Target, a bacterial colicin (possibly a single domain of it): MKSIPHWLRIWIQSALIGEIYPSIRAIAVKFTDSKEFTLRYYLEKEPTDFDRESCSMVMTEILANTSSKEEIKKVKEECFFSDKLLRDIDVLDGLVFARREYEIEK

Starting design, a minibinder of 70 residues: SRERAREAIKRRFTNIFEVIETEEDFEEAKEGKWKFEYVLEKFGISLEEAKEDLREEFPERFPLIEKILE

Predicted structure:
Amino acid sequence: MKSIPHWLRIWIQSALIGEIYPSIRAIAVKFTDSKEFTLRYYLEKEPTDFDRESCSMVMTEILANTSSKEEIKKVKEECFFSDKLLRDIDVLDGLVFARREYEIEK
Amino acid sequence: SRERAREAIKRRFTNIFEVIETEEDFEEAKEGKWKFEYVLEKFGISLEEAKEDLREEFPERFPLIEKILE
């Protein structure tokens, strides 16, 4: 989370309130020195149009709250199916959500 | 949803108007135009439809909105 500024962490968490649903396994984020923000969903099944729209709505909520001084220059949405253990996924710059996964625990 | 996206567009302009004081603030608002365009693209909202929503919500400030969106 070191590369994610505190103002962006706030808007991410605010945007996620009420937006988590059971098939979301994890949500990872990345924010580069060039101010490109990535929002990545790891889903328990193949992504649908609903999943992609949900990701876009969270991104929309984040962008709506940013000021001109809270600079984001570019955004990217990613929705992936993953059946990996959560400890093995690519967390990018950090997870903002991780589902409790009893079935994957030995 | 399209409805939530249309409300988010209004909220963005509310936030812009709370901070606009100088010519620099106005230019920064114009630089953020792509955030508006992102929402239109992702949710299939036409520019005319969005402008009508904004005209209704901000009737006195709509000319300023049009300059930001140029």
């Amino acid at each position: 989370m070191k590369s994610i500024p505190h103002w962006l962490r706030i808007w991410i968490q605010s945007a996620l309130i009420g937006e988590i649903y059971p098939s979301i396994r994890a949500i990872a984020v990345k924010f580069t020195d060039s101010k490109e923000f990535t929002l990545r969903y790891y889903l328990e099944k193949e992504p649908t149009d609903f999943d992609r729209e949900s990701c876009s709505m969270v991104m929309t909520e984040i962008l709506a709250n940013t000021s001109s001084k809270e600079e984001i220059k570019k955004v990217k949405e990613e929705c992936f199916f993953s059946d990996k253990l959560l400890r093995d996924i690519d967390v990018l710059d950090g997870l903002v959500f991780a589902r409790r996964e009893y079935e994957i625990e030995k | 949803s399209r409805e939530r996206a249309r409300e988010a567009i209004k909220r963005r302009f509310t936030n812009i108007f709370e901070v606009i004081e100088t010519e620099e603030d106005f230019e920064e608002a114009k630089e953020g135009k792509w955030k508006f365009e992102y929402v239109l693209e992702k949710f299939g909202i036409s520019l005319e439809e969005a402008k009508e929503d904004l005209r209704e919500e901000f009737p006195e400030r709509f000319p300023l909105i049009e300059k930001i969106l140029e």

The site ran along a target helix from Glu53 to Asn65, through the following loop and into a strand bearing Val75 and Glu77. From the binder's first helix, Arg4 and Arg11 met an acidic patch formed by target Glu19 and Glu61, while Arg12 and Asn15 hydrogen-bonded to the backbone around the end of the target helix. From the second helix, Trp34, Lys35 and Tyr38 gathered around target Leu63, and Val39, Lys42 and Phe43 lay farther along the same target helix.

All structures and binding effects described here were computed, and none was measured. Each mutant was made from the best design so far, called the reference, and compared with it.

The predicted effect of D25L on binding, judged against the starting design, was a large reduction. Binder Asp25, in the second helix, had only grazed target Lys69, and with leucine there the complex could not be modelled reliably. Losing a negative charge near that lysine may have mattered, although so faint a contact hardly explained the size of the drop.

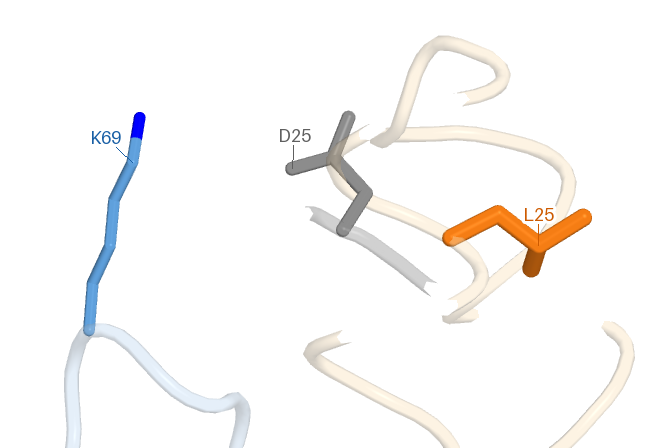
D25L beside target Lys69, with the old side chain in gray, the new one in orange and the target in blue. Only one of the repeated predictions is pictured each time, with dashes for its possible hydrogen bonds; the text follows the consensus of the predictions, so the two can differ.

With W34D in the binder, the complex was predicted to be far less stable. Trp34 had reached from the second helix to cover target Leu63, Ile72, Lys73, Lys74 and Val75. No trustworthy arrangement emerged for the mutant, but a small, charged aspartate was presumably a poor substitute for a broad ring on this largely nonpolar surface.

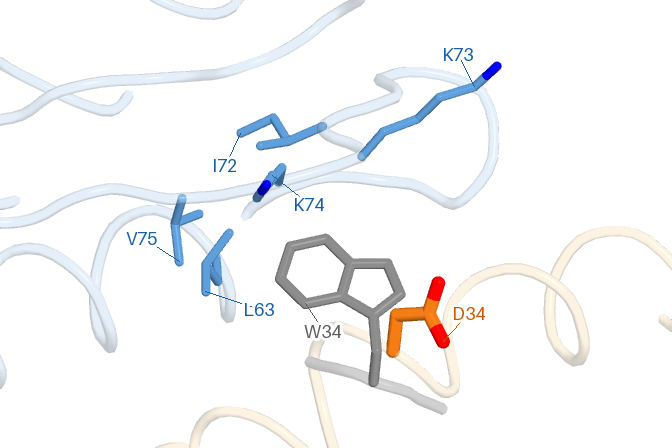
W34D among target Leu63, Ile72, Lys73, Lys74 and Val75.

The binder was altered by R4V, and its modelled grip on the target loosened. Valine preserved this first-helix position's contact with target Met57 but gave up the salt bridges to Glu19 and Glu61. Binder Glu28 also lost its hydrogen bond to target Ser68. Nonpolar contact alone apparently could not replace the charge pairing.

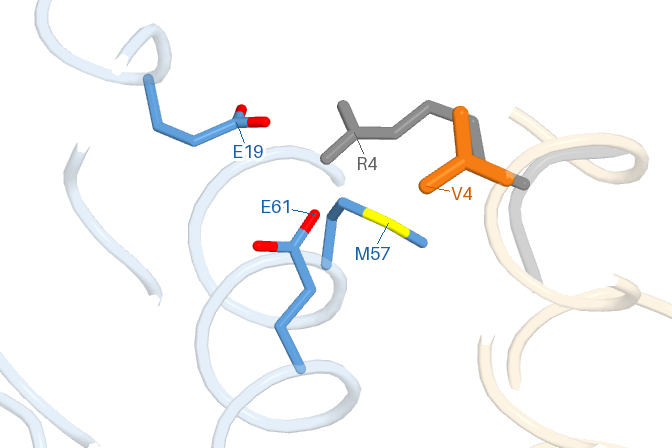
R4V with target Glu19, Met57 and Glu61.

The computed effect of K42Y was a large loss of binding. Lys42, in the binder's second helix, had rested against target Ser56, and the mutant could not be placed on the target with any certainty. The ring may have been too bulky, or the positive charge may have been useful near target Glu53 and Glu77, but the contacts did not settle this.

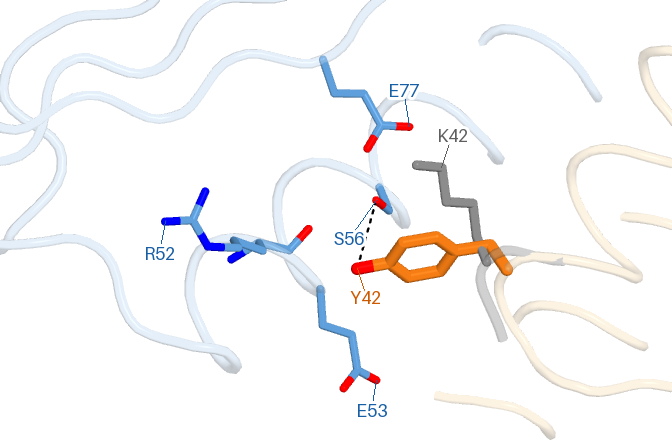
K42Y near target Arg52, Glu53, Ser56 and Glu77.

Once the binder acquired K35I, the complex was predicted to be far more stable. Lys35 had lain against target Leu63 and hydrogen-bonded to Thr66, whereas isoleucine kept only the Leu63 contact. In the first helix, binder Arg11 gained a hydrogen bond to target Asn65, and binder Arg12 gained one to target Thr66. An uncharged, hydrophobic side chain probably suited the surroundings of Leu63 better than a lysine, which is costly to shield from water. This mutant became the reference, and Ile35 was carried forward.

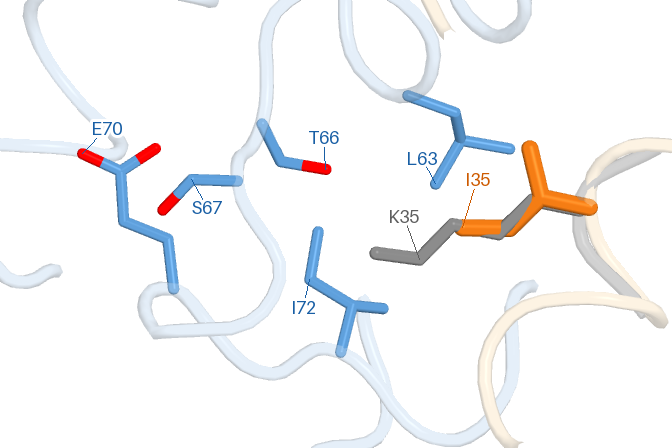
K35I with target Leu63, Thr66, Ser67 and Ile72.

Changing the new reference by R12Y left its predicted grip about as it was. Binder Arg12 had hydrogen-bonded to the backbone of target Leu63 and Thr66 and to the Thr66 side chain, while lying against Ala64. Tyrosine retained just the Ala64 contact. Its ring may have packed well enough to offset the missing bonds, but the change was not adopted.

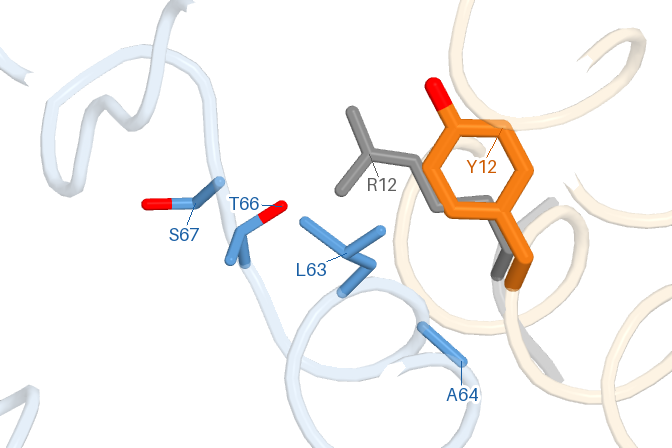
R12Y beside target Leu63, Ala64, Thr66 and Ser67.

Judged against the reference, E28K had a neutral effect on computed binding. In that design Glu28, on the binder's second helix, formed a salt bridge with target Lys69, and the substituted lysine leaned on Ser68 instead. Since even a charge reversal was tolerated, this particular bridge seemed to contribute little. Glu28 stayed.

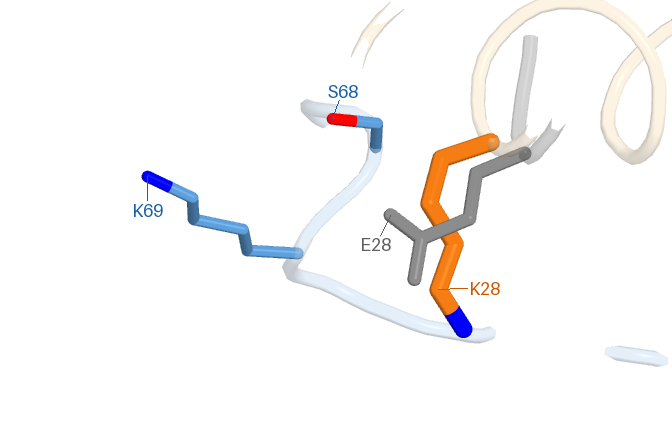
E28K next to target Ser68 and Lys69.

With R11K, the complex was expected to be about as stable as before. Binder Arg11 had made a salt bridge with target Glu61 and a hydrogen bond to Asn65, and the shorter lysine scarcely reached either. These links appeared dispensable, perhaps because binder Arg4 also paired with Glu61. The reference was unchanged.

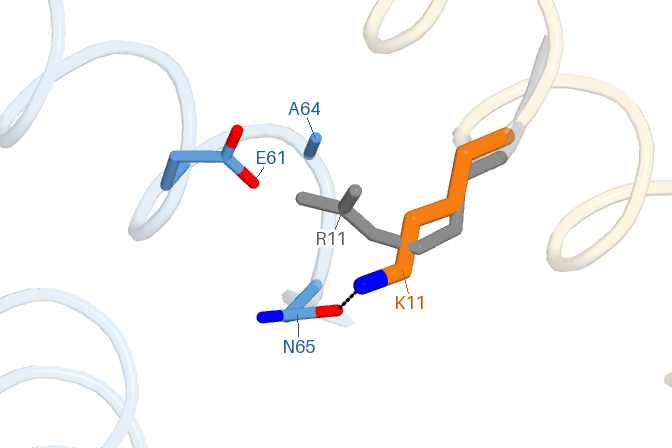
R11K with target Glu61, Ala64 and Asn65.

The binder was altered by W34Q, which greatly loosened its predicted hold. Glutamine made a hydrogen bond to the backbone of target Ile72 in place of the tryptophan's packing across Leu63, Ile72, Lys73 and Val75. Binder Arg12 lost hydrogen bonds to the target's Leu63 backbone and Thr66, and binder Tyr38 replaced Val39 against target Thr60. A polar bond seemed poor compensation for the surface the ring had covered.

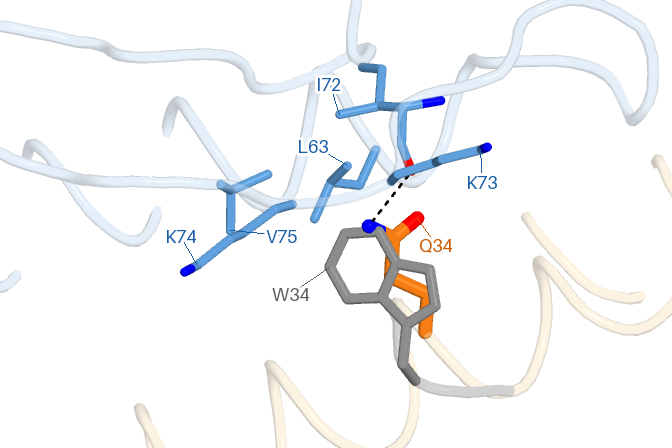
W34Q among target Leu63, Ile72, Lys73, Lys74 and Val75.

The modelled effect of N15D on binding was neutral. Asn15, in the binder's first helix, had donated a hydrogen bond to the backbone of target Ala64. Aspartate, which lacks that donor group, only brushed the same residue. The bond was apparently worth little, and the reference kept Asn15.

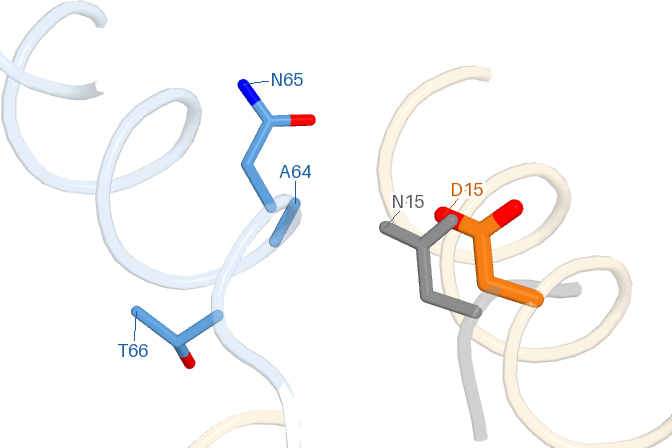
N15D near target Ala64, Asn65 and Thr66.

When the binder took on D25Y, the computed complex became far less stable. In the reference, binder Asp25 formed a salt bridge with target Lys69, whereas tyrosine made only glancing contact with Ser68. Together with the leucine result, this suggested that the position needed a small acidic side chain, although charge and size were not tested separately.

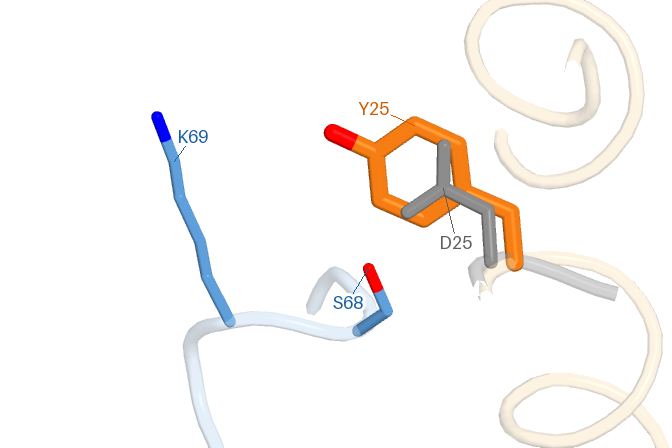
D25Y next to target Ser68 and Lys69.

Introducing W34K weakened the binder's predicted grip severely. Like glutamine, lysine traded the ring's packing for a hydrogen bond to the backbone of target Ile72. Binder Glu28 and Glu31 picked up contacts with target Ser68, as did binder Ile35 with target Ala64, but Arg11 and Arg12 in the first helix lost hydrogen bonds. The tryptophan may therefore have helped seat both helices as well as covering its own patch.

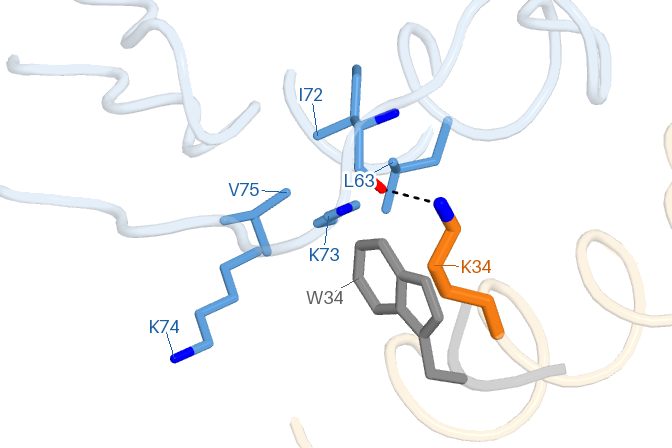
W34K among target Leu63, Ile72, Lys73, Lys74 and Val75.

The effect of R4V, this time with Ile35 present, was a reduction in predicted binding. Valine again touched target Met57 and forfeited the salt bridges to Glu19 and Glu61, and the backbone of binder Ser1 lost its hydrogen bond to target Glu53. The same result in both backgrounds strengthened the case that the arginine's charge pairing mattered.

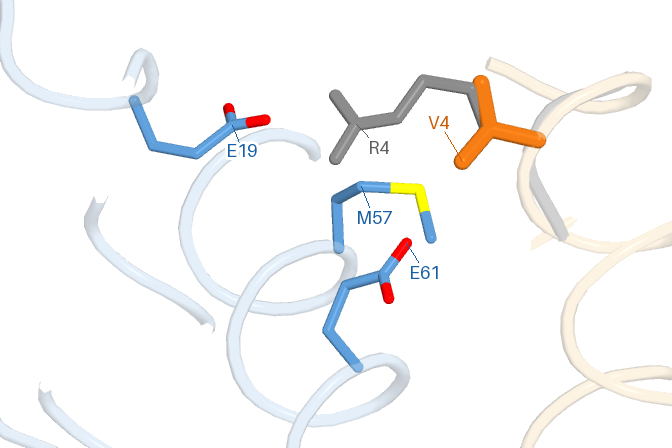
R4V beside target Glu19, Met57 and Glu61.

With I35Y, the modelled complex remained about as stable as the reference. Where isoleucine had touched target Leu63, tyrosine spread over Thr60, Leu63 and Ala64 and hydrogen-bonded to the Thr60 backbone. Binder Arg11 and Asn15 gained bonds to the target backbone, but binder Arg12 lost its Ala64 packing and its bond to the Thr66 backbone, and binder Ser1 let go of target Glu53. Gains and losses may have cancelled, with either uncharged side chain able to cover Leu63. Ile35 was retained.

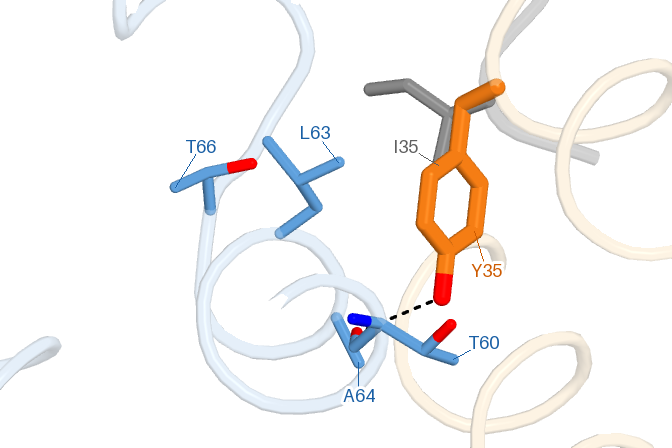
I35Y with target Thr60, Leu63, Ala64 and Thr66.

The binder was altered by A8R, and its computed hold slackened. Ala8, in the first helix, had made marginal contact with target Thr60 and Ala64. Arginine lay against both and against Glu61, forming a salt bridge with that glutamate while binder Arg4 lost its own. The new arginine seemed to displace an existing partner, so its extra contacts brought no benefit.

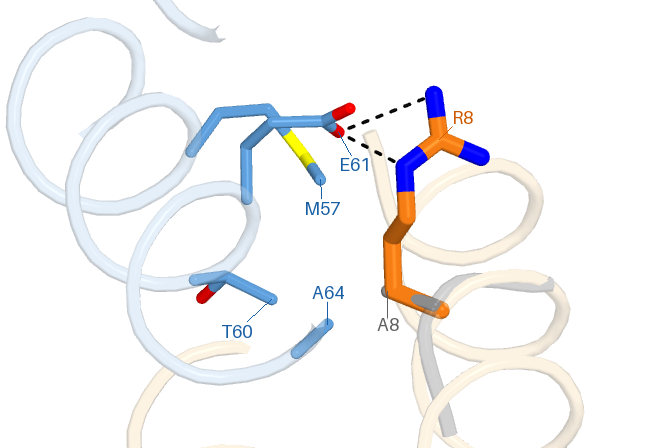
A8R near target Met57, Thr60, Glu61 and Ala64.

Against the reference, R12T reduced predicted binding. Threonine lost the arginine's hydrogen bonds to target Leu63 and Thr66 and hardly reached Ala64. Tyrosine had shed the same bonds without penalty while still resting on Ala64, so the likely fault was a side chain too short to span the gap.

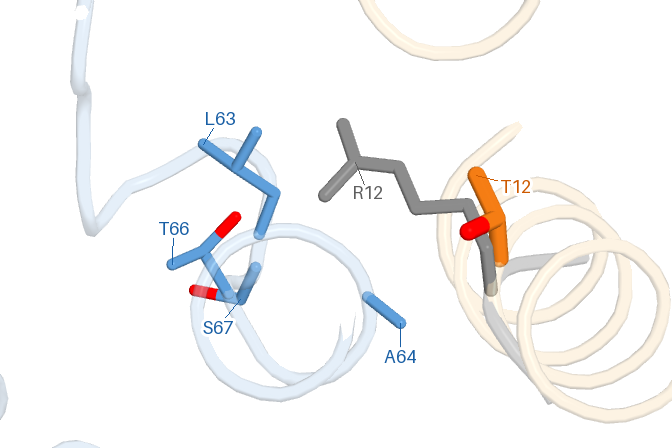
R12T beside target Leu63, Ala64, Thr66 and Ser67.

After R11H, the complex was predicted to be about as stable as before. Histidine kept the hydrogen bond to target Asn65 and added packing on Ala64, but made no salt bridge with Glu61. As with lysine, the binder appeared able to spare that bridge. The change was not taken forward.

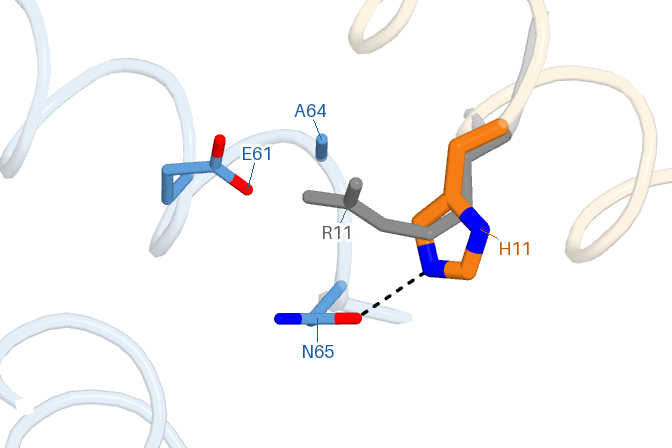
R11H with target Glu61, Ala64 and Asn65.

The binder was altered by R12H, and its modelled grip tightened. Histidine preserved the hydrogen bonds to the backbone of target Leu63 and Thr66 and the packing on Ala64, giving up the bond to the Thr66 side chain. Binder Arg11 gained a bond to the target's Glu61 backbone, and binder Asn15 reached the target's Asn65 backbone and Ser67, while binder Ser1 lost its bond to target Glu53. A compact ring able to bond to the same backbone may have let the first helix settle more snugly. This mutant became the reference.

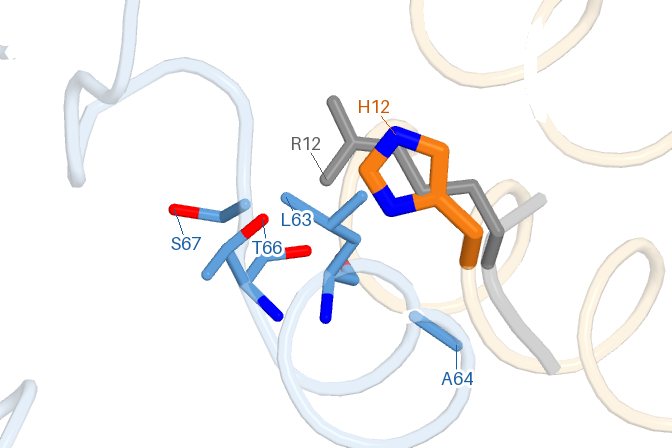
R12H beside target Leu63, Ala64, Thr66 and Ser67.

The best design overall was R12H/K35I, which was predicted to bind far better than the starting design and had a confidently modelled interface.

Final sequence: SRERAREAIKRHFTNIFEVIETEEDFEEAKEGKWIFEYVLEKFGISLEEAKEDLREEFPERFPLIEKILE

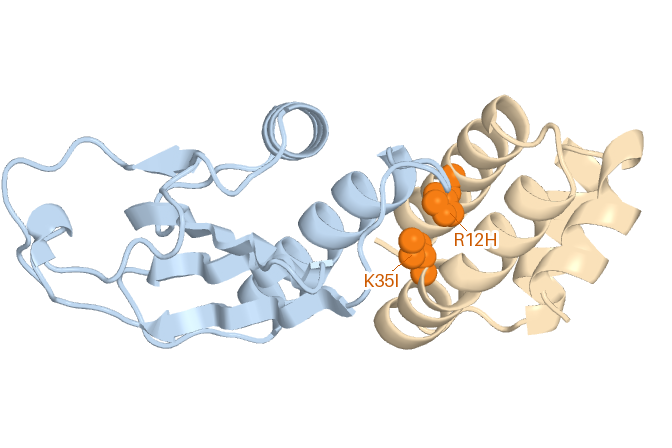
The whole final complex, with the target in pale blue, the binder in pale orange and the changed side chains, His12 and Ile35, as orange spheres.

The predictions favored a binder that covered target Leu63 and the neighboring Ile72 and Val75 with hydrophobic side chains. That meant the large aromatic Trp34 and an uncharged residue at binder position 35, where isoleucine and tyrosine did about equally well. Around this center they favored a positive Arg4 facing target Glu19 and Glu61, and an acidic Asp25 facing target Lys69. Lysine was preferred to tyrosine at binder position 42, and it paired with target Glu77 in the final model. Binder position 12 needed enough reach to rest on target Ala64, and did best with a histidine that also bonded to the nearby backbone. Binder Tyr38, Val39 and Phe43 lined the target helix but were never varied, while positions 11, 15 and 28 tolerated the changes tried.

The predictions argued against polar or charged replacements for Trp34, hydrophobic residues in place of Arg4 or Asp25, a lysine at position 35, a short side chain at position 12, and an arginine at position 8 that could compete with Arg4 for target Glu61.